Student: The target is a thioesterase domain-containing protein from Alphaproteobacteria: MTVHTLPARVYWEDTDASGLVYHASYIRFMERGRTELLRSLGIEQSQLLDRALGIPIYFVVRAMQLDFRKPAALDDMLSVETRPMELGGASLTLDQRVLRGDETLVTAIVKVVCVEAGRARRLPHDVREKFERLVAGDIDR

The starting design is a 92-residue minibinder: GETVYERLFDIASQILDLSIELVDAEGDPARVAELERRIAELIRQAMRLAREHGIDLTDVSAKVPNVHNRIMANFLNGLGKLAEKAEYIARQ

Modelled complex:
Amino acid sequence: MTVHTLPARVYWEDTDASGLVYHASYIRFMERGRTELLRSLGIEQSQLLDRALGIPIYFVVRAMQLDFRKPAALDDMLSVETRPMELGGASLTLDQRVLRGDETLVTAIVKVVCVEAGRARRLPHDVREKFERLVAGDIDR
Amino acid sequence: GETVYERLFDIASQILDLSIELVDAEGDPARVAELERRIAELIRQAMRLAREHGIDLTDVSAKVPNVHNRIMANFLNGLGKLAEKAEYIARQ
Repeated sequence: MTVHTLPARVYWEDTDASGLVYHASYIRFMERGRTELLRSLGIEQSQLLDRALGIPIYFVVRAMQLDFRKPAALDDMLSVETRPMELGGASLTLDQRVLRGDETLVTAIVKVVCVEAGRARRLPHDVREKFERLVAGDIDR
Repeated sequence: GETVYERLFDIASQILDLSIELVDAEGDPARVAELERRIAELIRQAMRLAREHGIDLTDVSAKVPNVHNRIMANFLNGLGKLAEKAEYIARQ
């Protein structure tokens, strides 16, 4: 099982006056999906930011390519799927999707980069091992 | 035009892109050397720009008027730390 899934209910705050979800709201749903994937792996981003022994490290979305296929609406129950696609030295490419049931509404390819002191840095060894297992289809963390 | 902070952010963004490539270029010393030269020049440009405008790159989070989240402020503060390290090394 290599796909992380996060449920998200659409509320008024996510929509325009007609009850259709803003494009920016999908980006926020996807951000929560990525955060919860990391949490499920035991990676808490606040701990990386608050490193007592060094300069903070953190993850940044460097690029995001989205395809908006169908709209979501007020009261919809959505599912945010996140799957690792590709692993670089400092980066991770993720395939994210927003679904309603089996219906794909939005797809995204997201490049995430590990940063320390204004520069990309090699993924921490522990983090890299966990993502390597996910990319290979081995989900035992 | 473009504000000083927008120019600094553009420089920080270029440093980020080059450093991504730098991490992936391990094992190619000529490419590593080239990327480090380009990054060093960008750091010098940022230091000059900040100095000219009285900006302390190590304390940006409360001072950047258009920063929307902590990640952007951390980029600018990170640029300041790179600049400080570069100055320290140059004076040794």

Where do they meet?

Tutor: Binder helix 1 lays L16, S19, I20 and V23 across the target's strand residues R62 and V113 and its loops around G89 and A120. Binder D17 and E26 form salt bridges with target R62 and R122, while helix 3 covers target Y58, V60, V115 and A117. All structures and outcomes here are computed, not measured in an assay. Each mutant is compared with the best design so far, the reference.

Student: Is S13M an upgrade?

Tutor: Yes, a predicted upgrade. On helix 1, serine's hydrogen bond to target R62 gives way to methionine packing, plausibly along the arginine's hydrocarbon stem. Binder K81 also gains contact with target A117, though I71 and F75 lose some packing. This mutant becomes the reference.

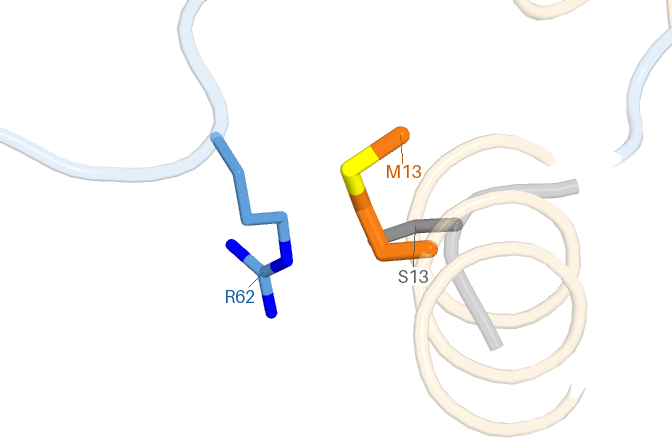
S13M beside target R62, with the old side chain gray, the new one orange and target residues blue. In every panel, a dashed line is a polar contact in that particular model; a bond that most other predictions lack is treated as absent in the text.

Student: Does M13Y+F75V bind more or less avidly than the reference?

Tutor: Less avidly, by prediction. Tyrosine still rests against target R62, but on helix 3 the smaller valine leaves target V60 for Y58 and G118, and binder K81 and L82 lose contacts. Removing the phenylalanine ring may reseat that helix, although either edit could be responsible.

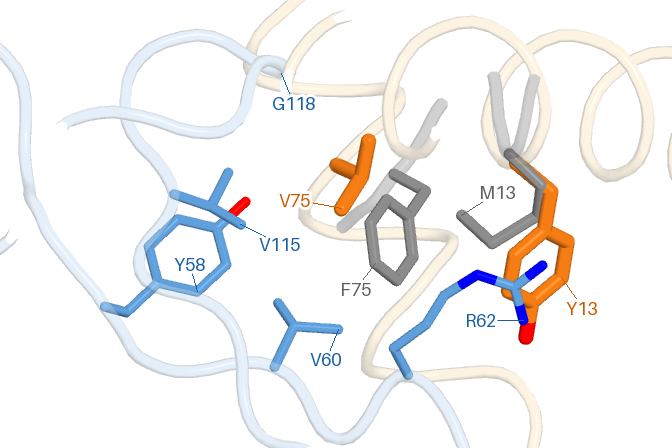
M13Y+F75V with target Y58, V60, R62, V115 and G118.

Student: Is binding lost with G78A?

Tutor: Yes, predicted binding declines. This helix 3 glycine grazes target A117 and G118. Alanine grazes only G118, and binder K81 parts from A117, suggesting little room for even a methyl group.

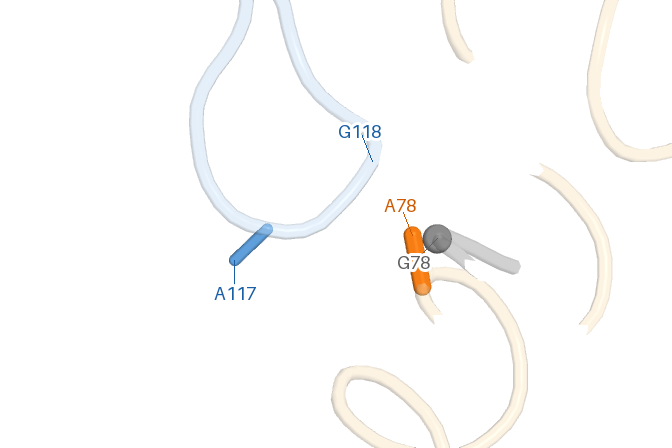
G78A with target A117 and G118.

Student: Is E26D+I39K a better binder than the reference?

Tutor: No, it is modelled as a far poorer one. The shorter loop aspartate loses the salt bridge to target R122. On helix 2, lysine replaces packing against target R119 with a like charge, and binder E36 loses its bridge to that arginine. Both edits plausibly spoil charge pairing.

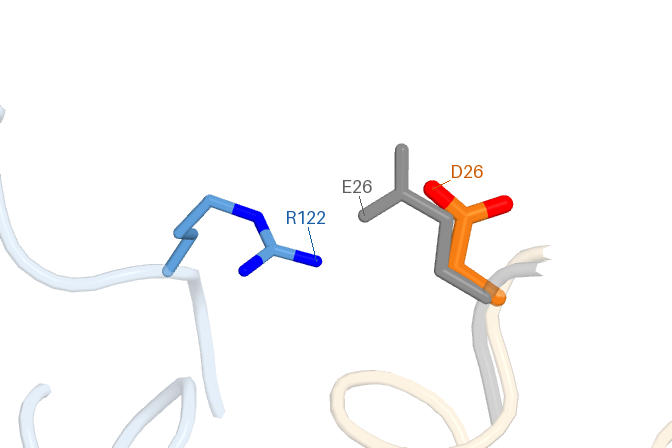
E26D with target R122.

Student: Does V23D+E26S retain, exceed or fall short of the reference's binding?

Tutor: It is predicted to fall far short. Binder V23 normally nestles among target G89, A90, R121 and R122, while E26 pairs with R122. The mutant cannot be placed reliably, so its contacts are unknown, but burying a charge while removing a salt bridge is probably costly.

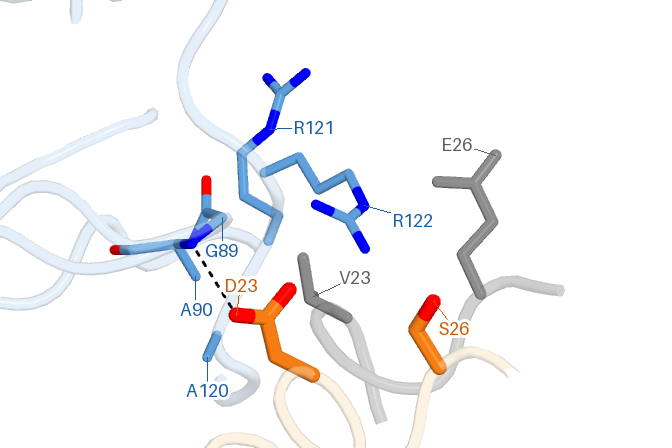
V23D+E26S with target G89, A90, A120, R121 and R122.

Student: Should D17L+E36K be considered a downgrade?

Tutor: Yes, a large predicted downgrade. Leucine on helix 1 touches target R62 but cannot balance its charge as aspartate does. Lysine on helix 2 gives up the bridge to target R119 and finds no lasting partner. Both bridges go together, so their separate costs are unknown.

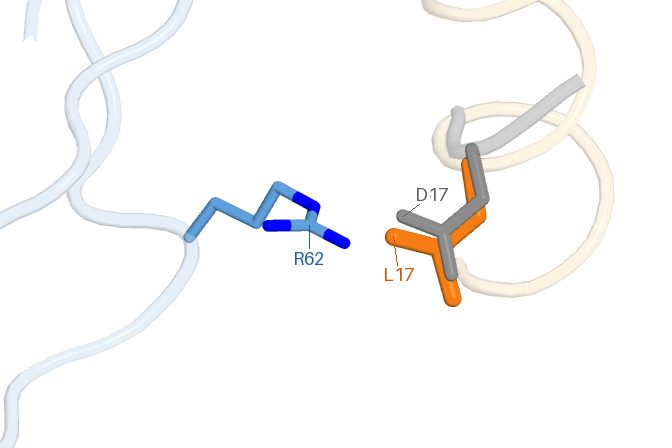
D17L with target R62.

Student: Is I71S+N74R an upgrade?

Tutor: Yes, a computed upgrade. Both sit on helix 3. Where isoleucine has no stable contact, serine hydrogen-bonds to the backbone of target F59 and touches V60. Where asparagine only brushes target Y58, arginine lies against L49 and Y58, with a backbone hydrogen bond to the latter. Binder F75 gains a backbone bond to target Y58 too, although M13 leaves target R62. Together, the edits seem to seat the helix better along the strand, and they join S13M in the reference.

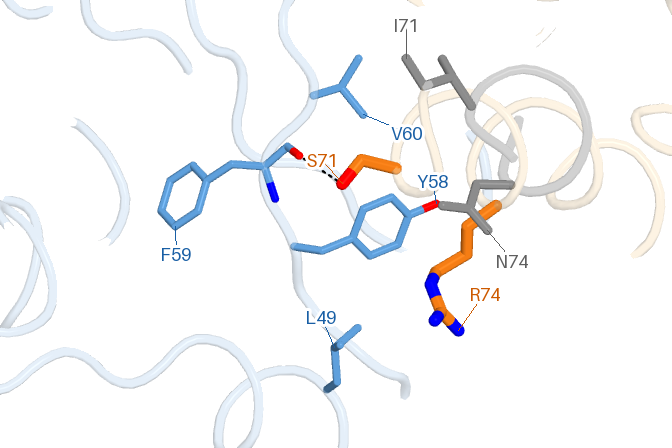
I71S+N74R with target L49, Y58, F59 and V60.

Student: Does L16K+F75Y bind more or less avidly?

Tutor: Far less avidly, by prediction. In the reference, L16 contacts target R62 and A120, and F75 contacts target Y58, V115, G118 and R119. No dependable arrangement emerges for the mutant. A positive charge near R62 or a buried hydroxyl could each be unfavorable.

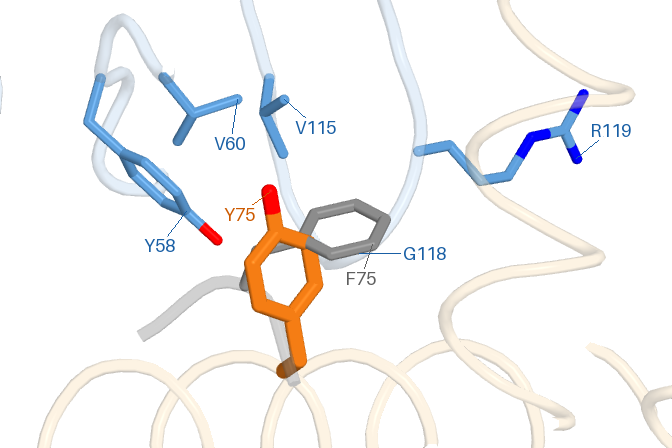
F75Y with target Y58, V60, V115, G118 and R119.

Student: Is binding lost with N69P?

Tutor: Yes, predicted binding declines sharply. Neither residue holds a steady contact with the target, so the contacts don't explain it. Proline may constrain the loop leading into helix 3.

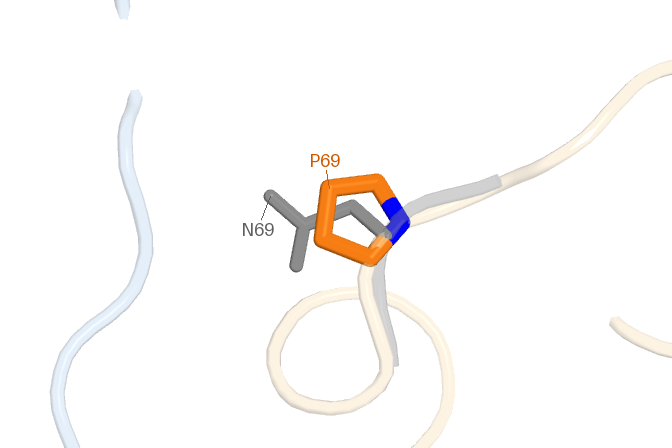
N69P, with no target residue close enough to draw.

Student: Is I39D+M72I the better binder?

Tutor: No, it is expected to be much poorer. Aspartate turns a glancing contact with target R119 into a salt bridge, but binder E36 loses its own. Isoleucine at 72 gives up methionine's packing against target V60, and neighboring binder S71 and R74 lose hydrogen bonds. The new bridge appears to be only an exchange, while helix 3 loosens.

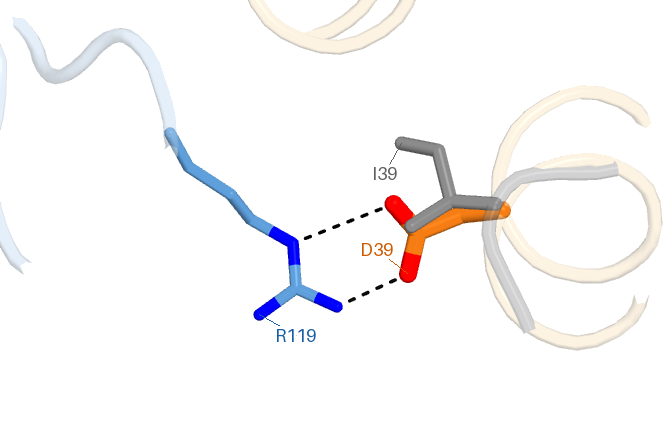
I39D with target R119.

Student: Does S19Q+T58P match, exceed or fall short of the reference?

Tutor: It falls short in the prediction. Glutamine keeps serine's hydrogen bond to the backbone of target A120 and adds one to G118. However, binder L16 and I20 lose A120, and E36 loses its bridge, so the longer side chain may displace the target loop. The proline, in a binder loop with no stable target contact, could also contribute.

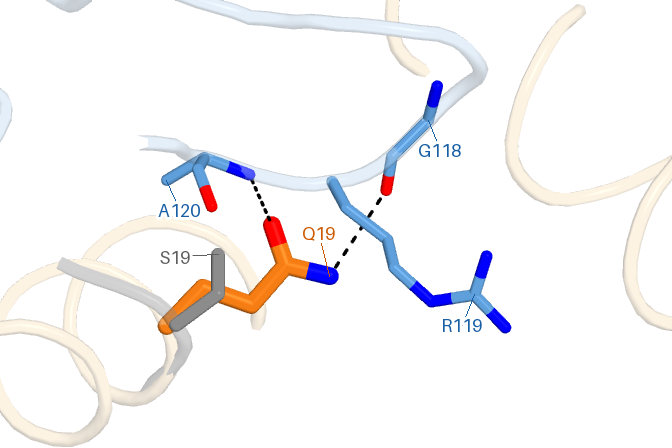
S19Q with target G118, R119 and A120.

Student: Should I39E+R74N count as a downgrade?

Tutor: Yes, a large one, as modelled. Glutamate at 39 pairs with target R119, again as binder E36 loses it. Restoring asparagine at 74 keeps packing against target Y58 but sacrifices the backbone bond and the reach to target L49. Neither edit is isolated here.

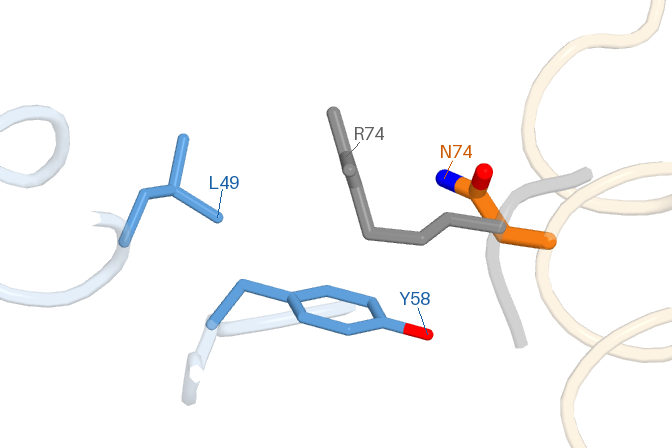
R74N with target L49 and Y58.

Student: Is I15R+L22M an upgrade?

Tutor: No, a steep predicted downgrade. Both helix 1 positions lie at the fringe of target R119. Methionine stays marginal, while arginine gains a hydrogen bond to the backbone of target G118. Meanwhile, binder R74 and L82 lose contacts, so a local gain may unsettle helix 3.

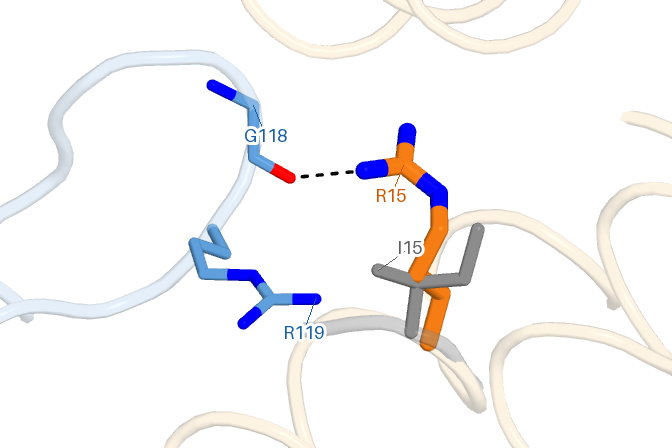
I15R with target G118 and R119.

Student: Does E36D bind more or less avidly?

Tutor: Less avidly, as computed. The bridge to target R119 survives, but binder S71 and R74 lose their hydrogen bonds, and R74 leaves target L49. Perhaps the shorter acid keeps its partner only by shifting the binder.

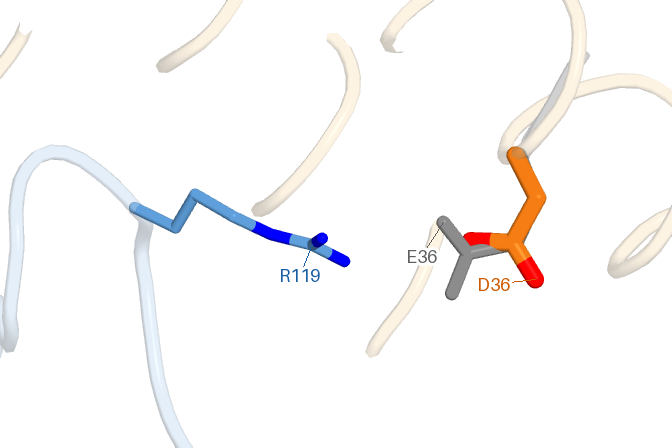
E36D with target R119.

Student: Is binding lost with E36W?

Tutor: Yes, modelled binding declines. Tryptophan lies against target R119 in place of the salt bridge, and binder R74 loses its backbone bond. Taken with E36D, this suggests that both charge and reach matter here.

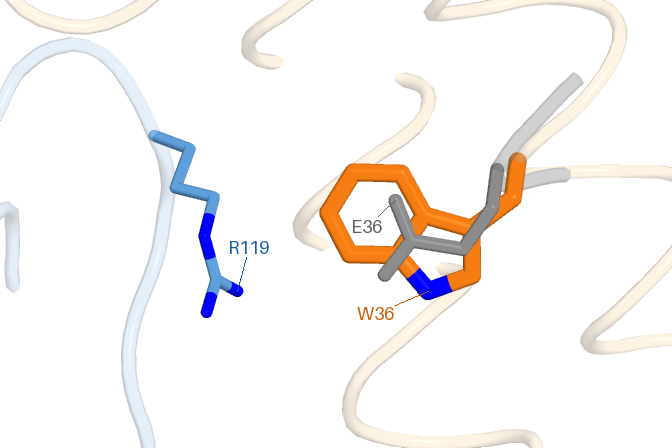
E36W with target R119.

Student: Is R74W a better binder than the reference?

Tutor: No, it is predicted to be poorer. Tryptophan keeps contact with target Y58 but not L49, and the hydrogen bonds from binder positions 71, 74 and 75 to the strand disappear. A long, flexible side chain seems to fit better than a rigid ring.

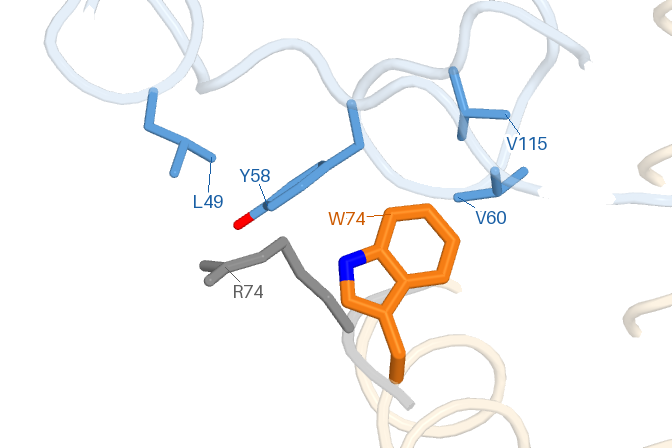
R74W with target L49, Y58, V60 and V115.

Student: Does L16F+I20V retain, exceed or fall short of the reference's binding?

Tutor: Its computed binding falls far short. Phenylalanine keeps target R62 and trades A120 for V113 and V115, while valine keeps isoleucine's partners. Binder R74 and F75 lose their backbone bonds to target Y58. Extra bulk may prop the interface open, though the smaller valine could also matter.

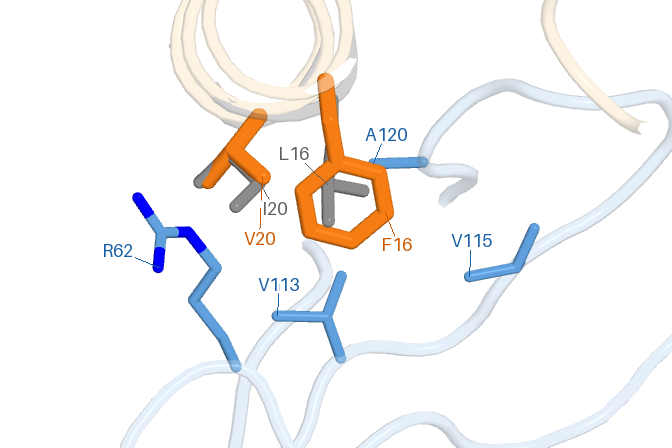
L16F+I20V with target R62, V113, V115 and A120.

Student: Should S19R+L22F be considered a downgrade?

Tutor: Yes, a large predicted one. Arginine swaps serine's bond to target A120 for one to G118 and brings positive charge close to target R119, while phenylalanine loses leucine's faint contact there. As in the S19Q mutant, binder L16 and I20 leave A120 and E36 loses its bridge, again hinting at crowding.

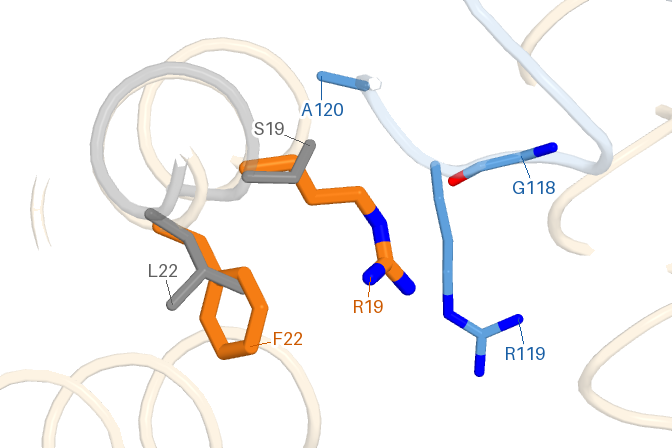
S19R+L22F with target G118, R119 and A120.

Student: Which design is best overall?

Tutor: S13M+I71S+N74R, which has a confidently modelled interface and is predicted to be far better than the start: GETVYERLFDIAMQILDLSIELVDAEGDPARVAELERRIAELIRQAMRLAREHGIDLTDVSAKVPNVHNRSMARFLNGLGKLAEKAEYIARQ

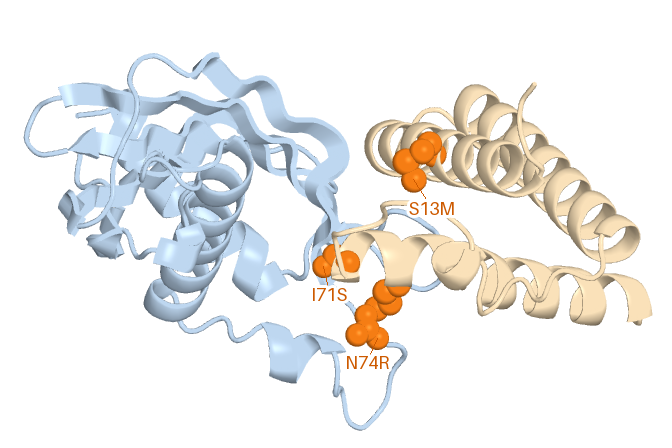
The final complex, with the target pale blue, the binder pale orange and side chains that differ from the start as orange spheres.

Student: What does this target want from a binder?

Tutor: The predictions favor closely fitted hydrophobic residues at binder L16, I20, V23, M72 and F75, flanked by the acids D17, E26 and E36 facing target R62, R122 and R119, respectively. They favor small, polar S71 together with long R74 along the target strand from Y58 to V60. Methionine is preferred to serine at binder position 13, although its contact does not persist, and positions 19 and 78 seem best kept small.

They disfavor charges in the hydrophobic patch, positive residues near the target's arginines, extra bulk against its loop around G118, and proline at binder position 69. Many of these preferences come from paired edits and remain inferences. Mutants that gain a contact while losing the strand hydrogen bonds or the E36 bridge are consistently predicted to fare worse.